# A helical minibinder against a Fibrobacter ATPase domain protein

Target, an ATPase domain protein from Fibrobacter: MQNWVKEIVVDSKFENVKTLTDFVESSLEPLNPSPKAIMQIGVAIDELFSNVVRYSGSSNMKLILNVNEDVLTAKLTFIDEGVAYDPLKKTDPDVSLPAEDREIGGLGIFLVKKIMDGVEYKRDGEKNVLTVVKKLG

Starting binder, 75 residues: NELDPDDREEYEKLYEELKANIDVIALRINKLKPLKDNSDDDGLKKLIKRLIEELKEEKKTLKAERDAVKEILEQ

The predicted pose of the binder on its target:
Amino acid sequence: MQNWVKEIVVDSKFENVKTLTDFVESSLEPLNPSPKAIMQIGVAIDELFSNVVRYSGSSNMKLILNVNEDVLTAKLTFIDEGVAYDPLKKTDPDVSLPAEDREIGGLGIFLVKKIMDGVEYKRDGEKNVLTVVKKLG
Amino acid sequence: NELDPDDREEYEKLYEELKANIDVIALRINKLKPLKDNSDDDGLKKLIKRLIEELKEEKKTLKAERDAVKEILEQ
Repeated sequence: MQNWVKEIVVDSKFENVKTLTDFVESSLEPLNPSPKAIMQIGVAIDELFSNVVRYSGSSNMKLILNVNEDVLTAKLTFIDEGVAYDPLKKTDPDVSLPAEDREIGGLGIFLVKKIMDGVEYKRDGEKNVLTVVKKLG
Repeated sequence: NELDPDDREEYEKLYEELKANIDVIALRINKLKPLKDNSDDDGLKKLIKRLIEELKEEKKTLKAERDAVKEILEQ
């Protein structure tokens, strides 16, 4: 029925996570998404944006929200211009490390992969581009 | 005390960043708890529990850092 896209740019600071979640939730609310899907998207935003803030060195990040209303599916694309960082290609987490010494992205990205319907990373020129897909119903 | 104005400004920025980071971790934990409780997948529940434990330890570390910066500012 209708495909649309919205985008937002935020500074790479942890306090801006609420701006991202508010942007996505207000955009999706008219579609009456399941509460579980919205919760899972919010968790994914938390974990993926935290990786950008901690590791990319980029001053900002763009989030692109693509929605296909015919199949009630959201695609969120996280773009930064920092150092190349593919969280999907990490070596297996060393579970023997204390919690404060491990990379947060190791467990966070694993959670994202379990709760999203798809996860993809690419390095596009000088940009990290990470995409997640979630059915809203 | 030994803080010149530029150093004081940097510590004030760091203090506010630490406070914001602590608040964000608290929000992340609060989202993860119902996600864990509402899941039927035991593997996912265990993963979320481990992530919450890691976030709680990070929060504790950040609070200690915040308090240390506050002492520097209050000399």

The site is largely helical. The binder's first helix lies against target F14, V17, M39 and V43 and the acidic pair D46 and E47. Its second meets target L107, F110, L111 and I115, and its E58 pairs with target R54.

All structures and outcomes here are computed, and none has been measured. Each step mutates the working design, the best binder so far, and is judged against it.

## Step 1: L35H, E54R, E57K

Binder L35 rests on target M39 and V43, binder E54 touches target L107, and binder E57 has no stable contact. With all three mutations, predicted binding declines sharply, and they are dropped.

H35 meets target M39, Q40 and I115 but loses V43, while the other two positions keep their contact patterns. A polar ring on a hydrophobic patch may be costly, as may added positive charge near target R54.

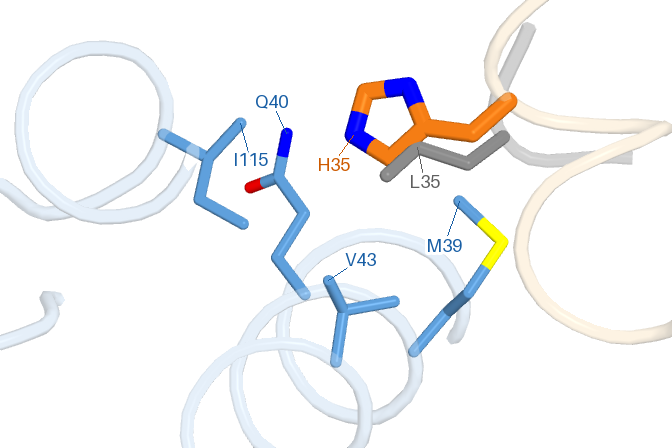
L35H beside target M39, Q40, V43 and I115, with the old side chain gray, the new one orange and target residues blue. Only one of the repeated predictions is pictured each time, with dashes for its possible hydrogen bonds; a bond that most other predictions lack is treated as absent in the text.

## Step 2: K31R

Binder K31 forms a salt bridge with target D46. With arginine there, predicted affinity holds, and lysine stays.

R31 keeps that bridge, adds another to target E25 and touches G42 and V43. These extra contacts bring no evident benefit.

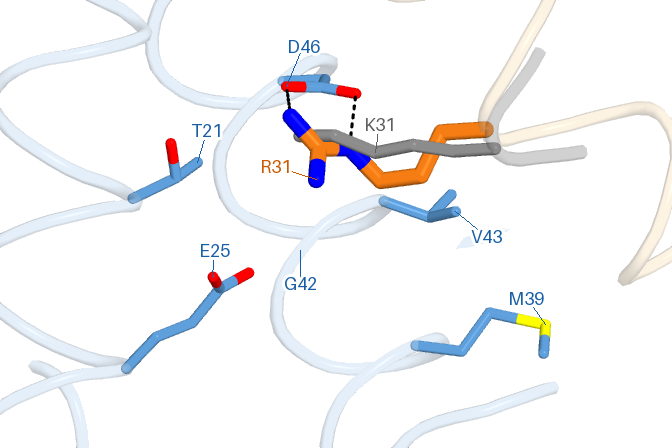
K31R with target E25, G42, V43 and D46.

## Step 3: L47H

Binder L47 sits against target L107, F110 and L111. The histidine variant is likely a looser binder and is set aside.

H47 reaches target P93 and hydrogen-bonds to the L107 backbone, but leaves L111. The new bond probably fails to repay the loss of leucine's hydrophobic fit.

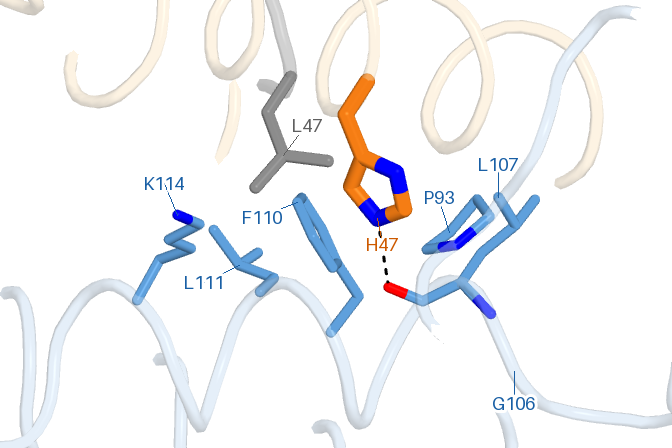
L47H with target P93, L107, F110 and L111.

## Step 4: L32Y

Binder L32 touches target V43. Swap in tyrosine and the modelled binder ends up weaker, so leucine remains.

Y32 keeps V43 and hydrogen-bonds to target E47, while binder P34 loses target M39. The larger ring may shift the helix enough to outweigh its new bond.

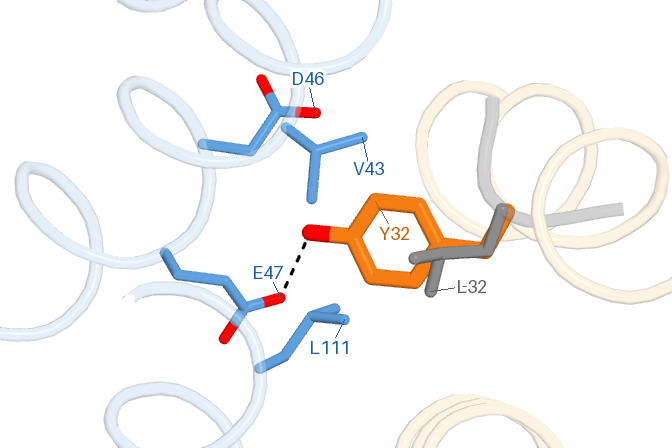
L32Y with target V43, D46 and E47.

## Step 5: L51R

Binder L51 only grazes target E47, L107 and L111. With arginine, binding is expected to strengthen, and this becomes the working design.

R51 forms a salt bridge with target E47 and lies along L107 and G108. Arginine seems suited to this boundary between polar and nonpolar surface, offering both a hydrocarbon stem and a charged tip.

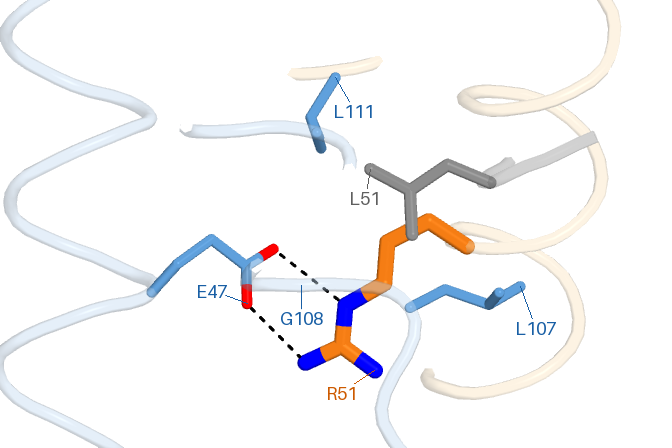
L51R with target E47, L107, G108 and L111.

## Step 6: R51Q

Binder R51 now links target E47 with L107 and G108. When glutamine is introduced, predicted binding declines, so arginine is kept.

Q51 hydrogen-bonds to target E47 but loses the other two. A polar link without the accompanying packing appears insufficient.

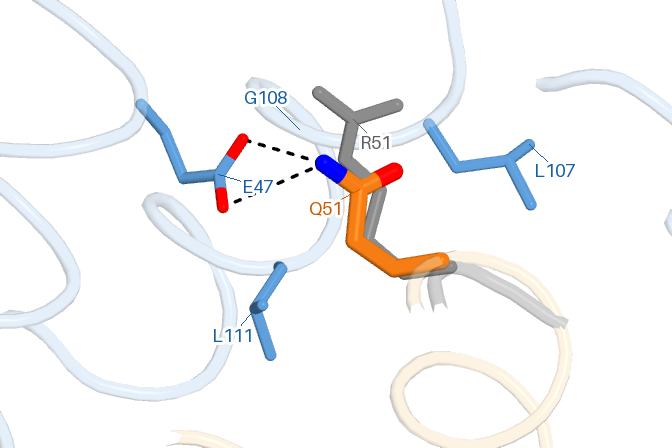
R51Q with target E47, L107 and G108.

## Step 7: A20S, L32I, L35F

Binder A20 touches target E15, binder L32 meets target V43, and binder L35 covers target M39 and V43. Together, these mutations make predicted affinity fall steeply, and none is retained.

S20 scarcely reaches E15, I32 keeps V43, and F35 adds target Q40, while binder P34 loses M39. Crowding by the phenyl ring is plausible, but no single mutation can be blamed.

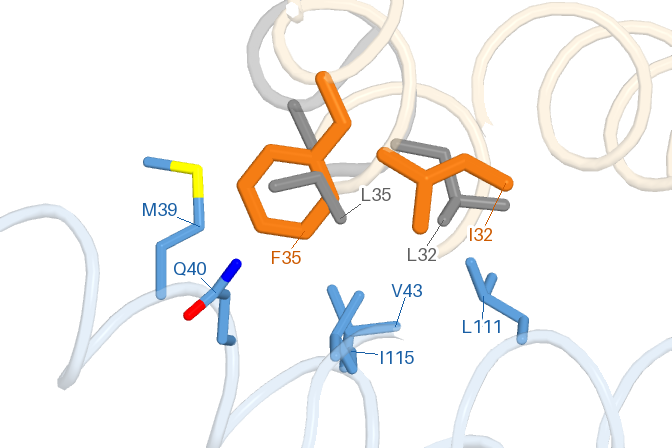
L35F and L32I with target M39, Q40 and V43.

## Step 8: K31R

In the working design, which now carries R51, binder K31 touches target G42 and V43 and pairs with D46. The arginine variant is likely on par with it and is not adopted.

R31 adds target T21 and a bridge to E25, while binder L35 loses target M39. Either basic residue seems adequate beside D46.

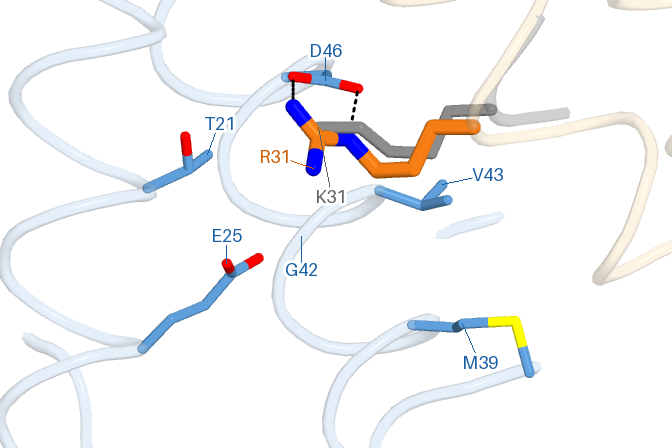
K31R with target T21, E25 and D46.

## Step 9: L44M, I48F, E54V

Binder L44 touches target I115, binder I48 skims target L111, and binder E54 meets target G105 and L107. Swap in all three and the binder is predicted to bind much as before, so the working design stands.

M44 moves to target K114, F48 covers L111 and I115, and V54 keeps only L107. Gains and losses may cancel, or these positions may simply be tolerant.

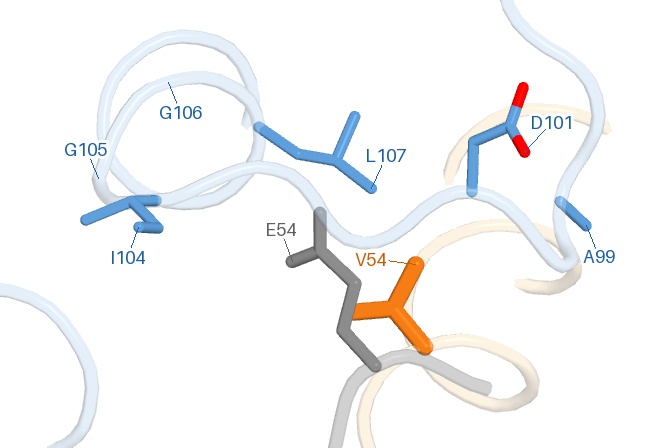
E54V with target G105, G106 and L107.

## Step 10: L27R

Binder L27 has no lasting contact with the target. With arginine, modelled binding persists unchanged, and leucine stays.

R27 finds no partner either, which probably explains why the added charge matters so little.

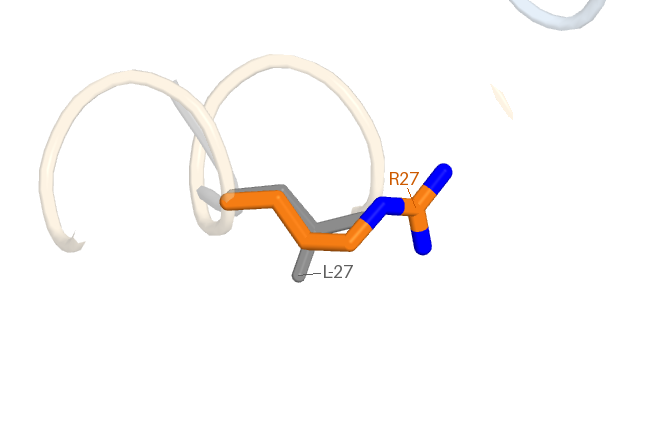
L27R, with no target residue near enough to draw.

## Step 11: A20Y, R28Y, K31Y

Binder A20 touches target E15, while binder R28 and K31 form salt bridges with target E47 and D46, respectively. When the three tyrosines are introduced, predicted binding declines drastically, and they are discarded.

The variant cannot be placed reliably on the target. Losing both bridges while adding three bulky rings may be too much, though the individual effects are unknown.

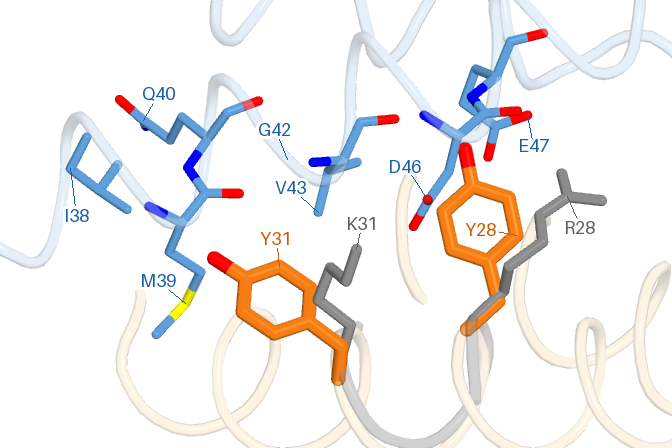
K31Y and R28Y, laid onto the earlier design's pose, with target V43, D46 and E47.

## Step 12: R51Y

Binder R51 pairs with target E47 and rests against L107 and G108. With tyrosine in its place, predicted affinity holds, and arginine remains.

Y51 hydrogen-bonds to target E47 and covers L107, G108 and L111. Positive charge thus looks dispensable if a side chain supplies both the polar link and the packing that glutamine lacks.

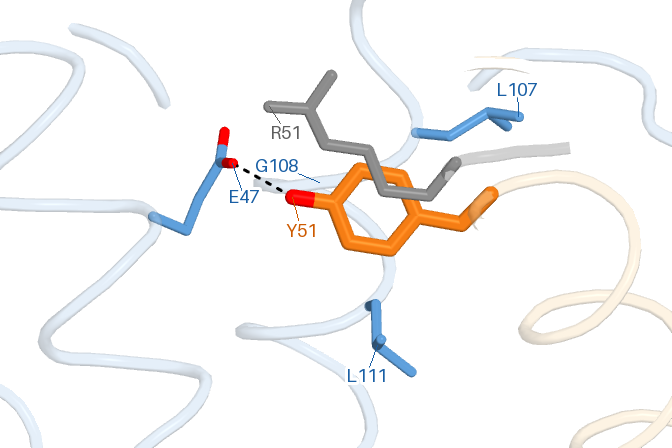
R51Y with target E47, L107, G108 and L111.

## Step 13: R28K, K31M, E54R

Binder R28 and K31 engage target D46 and E47, and binder E54 touches target G105 and L107. The triple variant is likely a far looser binder and is abandoned.

No dependable bound arrangement emerges. Methionine cannot form the D46 salt bridge, and the new arginine may be repelled by target R54, but neither explanation is isolated.

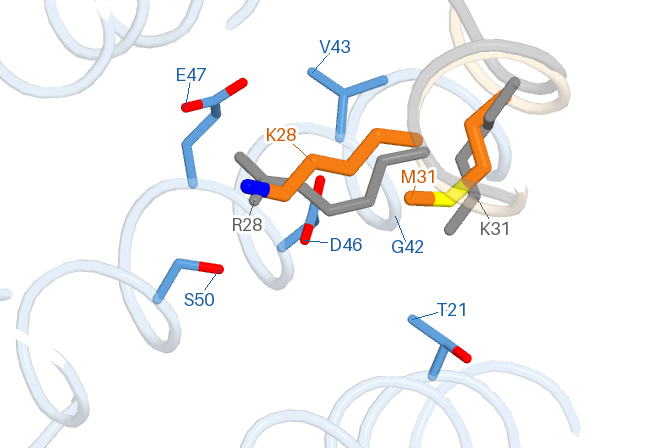
K31M and R28K with target V43, D46 and E47.

## Step 14: N21E, R28Y, R50A

Binder N21 touches target F14, binder R28 meets target D46 and bridges to E47, and binder R50 lies near the similarly charged target R102. Swap in all three and the modelled binder ends up stronger, becoming the new working design.

E21 keeps F14 and gains a salt bridge with target R54. Y28 spreads over target V43, D46 and E47, hydrogen-bonding to the last, while A50 removes the likely repulsion. Any of these could contribute. R28Y also appears in step 11, so its companions evidently matter.

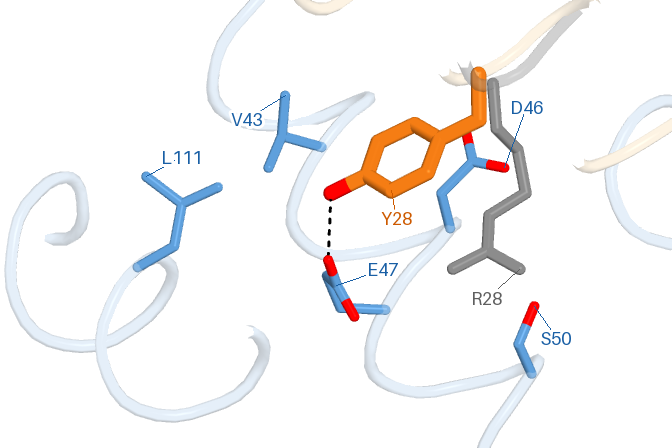
R28Y with target V43, D46 and E47.

## Step 15: R51K

Binder R51 still meets target E47, L107 and G108, and sits near the positive target R54. With lysine, binding is expected to stay level, so arginine is retained.

K51 keeps the E47 bridge and lies against target G108 and L111. Like arginine and tyrosine, it appears to fill both the polar and the packing role.

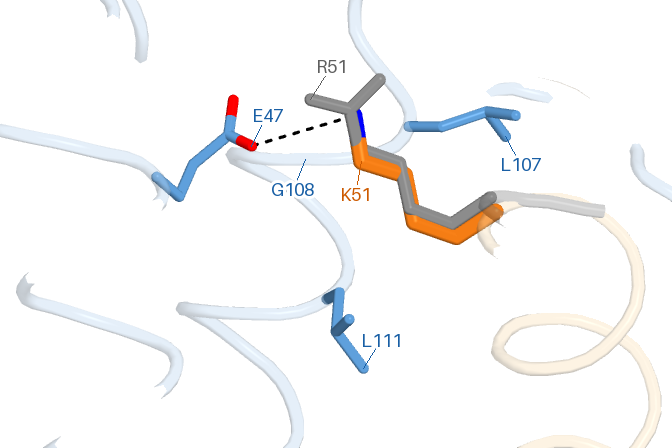
R51K with target E47, G108 and L111.

## Step 16: Y15F, I25T, K31R

Binder Y15 makes no regular target contact, binder I25 brushes target R54, and binder K31 meets target G42 and D46. When these mutations are introduced, predicted binding declines, and they are left behind.

F15 and T25 engage the target no more than their predecessors, and R31 keeps its bridge while adding target V43. The contacts do not explain the loss. K31R alone is neutral in earlier designs, which tentatively points to the other two.

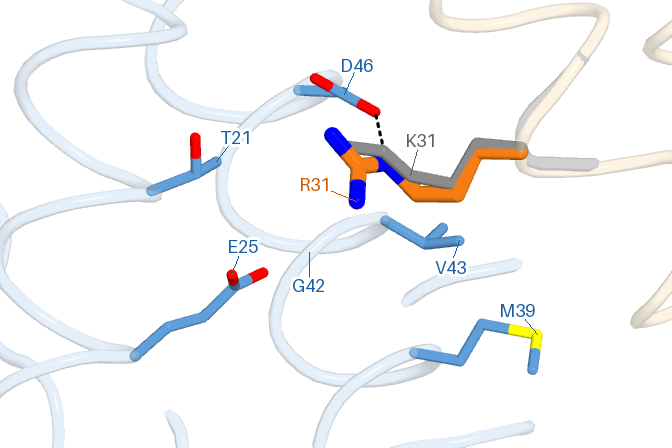
K31R with target G42, V43 and D46.

## Step 17: L35M

Binder L35 now touches target Q40. With methionine, predicted affinity holds, and leucine stays.

M35 meets target M39 and I115 instead, while binder P34 loses M39. A flexible nonpolar chain seems to trade one set of contacts for an equivalent one.

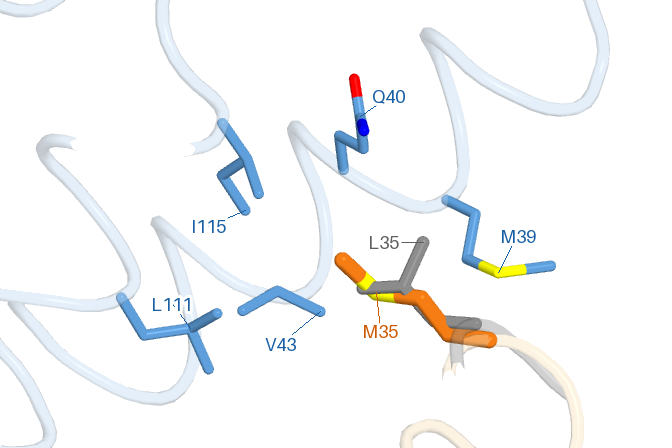
L35M with target M39, Q40 and I115.

## Step 18: L47R, R51F, E54R

Binder L47 rests on target F110, L111 and K114, binder R51 bridges to target E47, and binder E54 touches target L107. The combined variant likely binds far more loosely and is not kept.

Its position on the target is uncertain. Arginine brings charge to a hydrophobic patch, phenylalanine cannot hydrogen-bond to E47, and E54R may again face repulsion. Their separate costs are unknown.

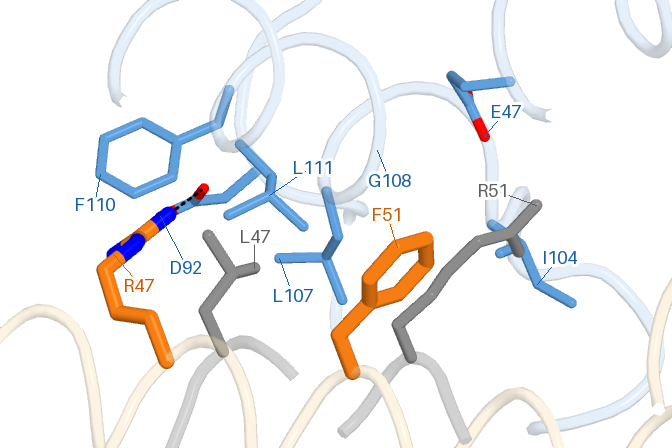
R51F and L47R with target E47, L107, F110 and L111.

## The final design

The best design comes from step 14 and carries N21E, R28Y, R50A and L51R. It is predicted to bind far better than the starting binder, with a confidently modelled interface.

Final sequence: NELDPDDREEYEKLYEELKAEIDVIALYINKLKPLKDNSDDDGLKKLIKARIEELKEEKKTLKAERDAVKEILEQ

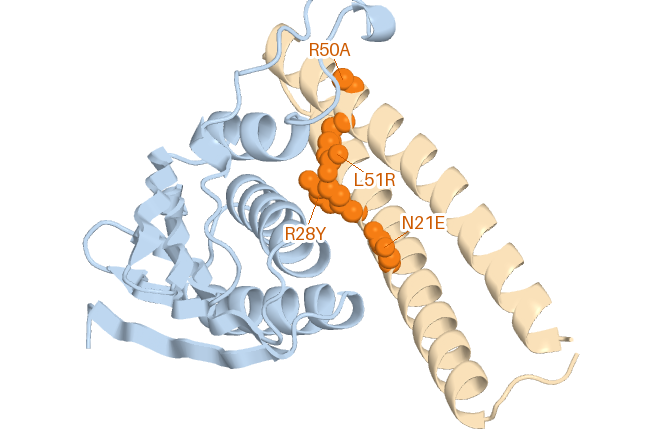
The final complex, with the target pale blue, the binder pale orange and side chains that differ from the start as orange spheres.

## What this target wants

The predictions favor a long side chain at binder position 51 that both bonds to target E47 and covers the surface around G108. Arginine, lysine and tyrosine serve, while leucine and glutamine do less well. At binder 31, lysine or arginine pairs with target D46. Binder E21, Y28 and A50 are favored as a set, supplying an acid for target R54, a ring over V43, D46 and E47, and no positive charge beside R102.

Nonpolar contacts carry the rest: binder V24 on target F14 and V17, binder L32 on target V43, binder L47 on target F110 and L111, and leucine or methionine at binder 35 near target M39 and Q40.

The predictions argue against tyrosine at binder 32 and histidine at binder 47, despite their new hydrogen bonds. E54R, rings at binder 35 and loss of the charge at binder 31 also warrant caution, though each appears only alongside other mutations.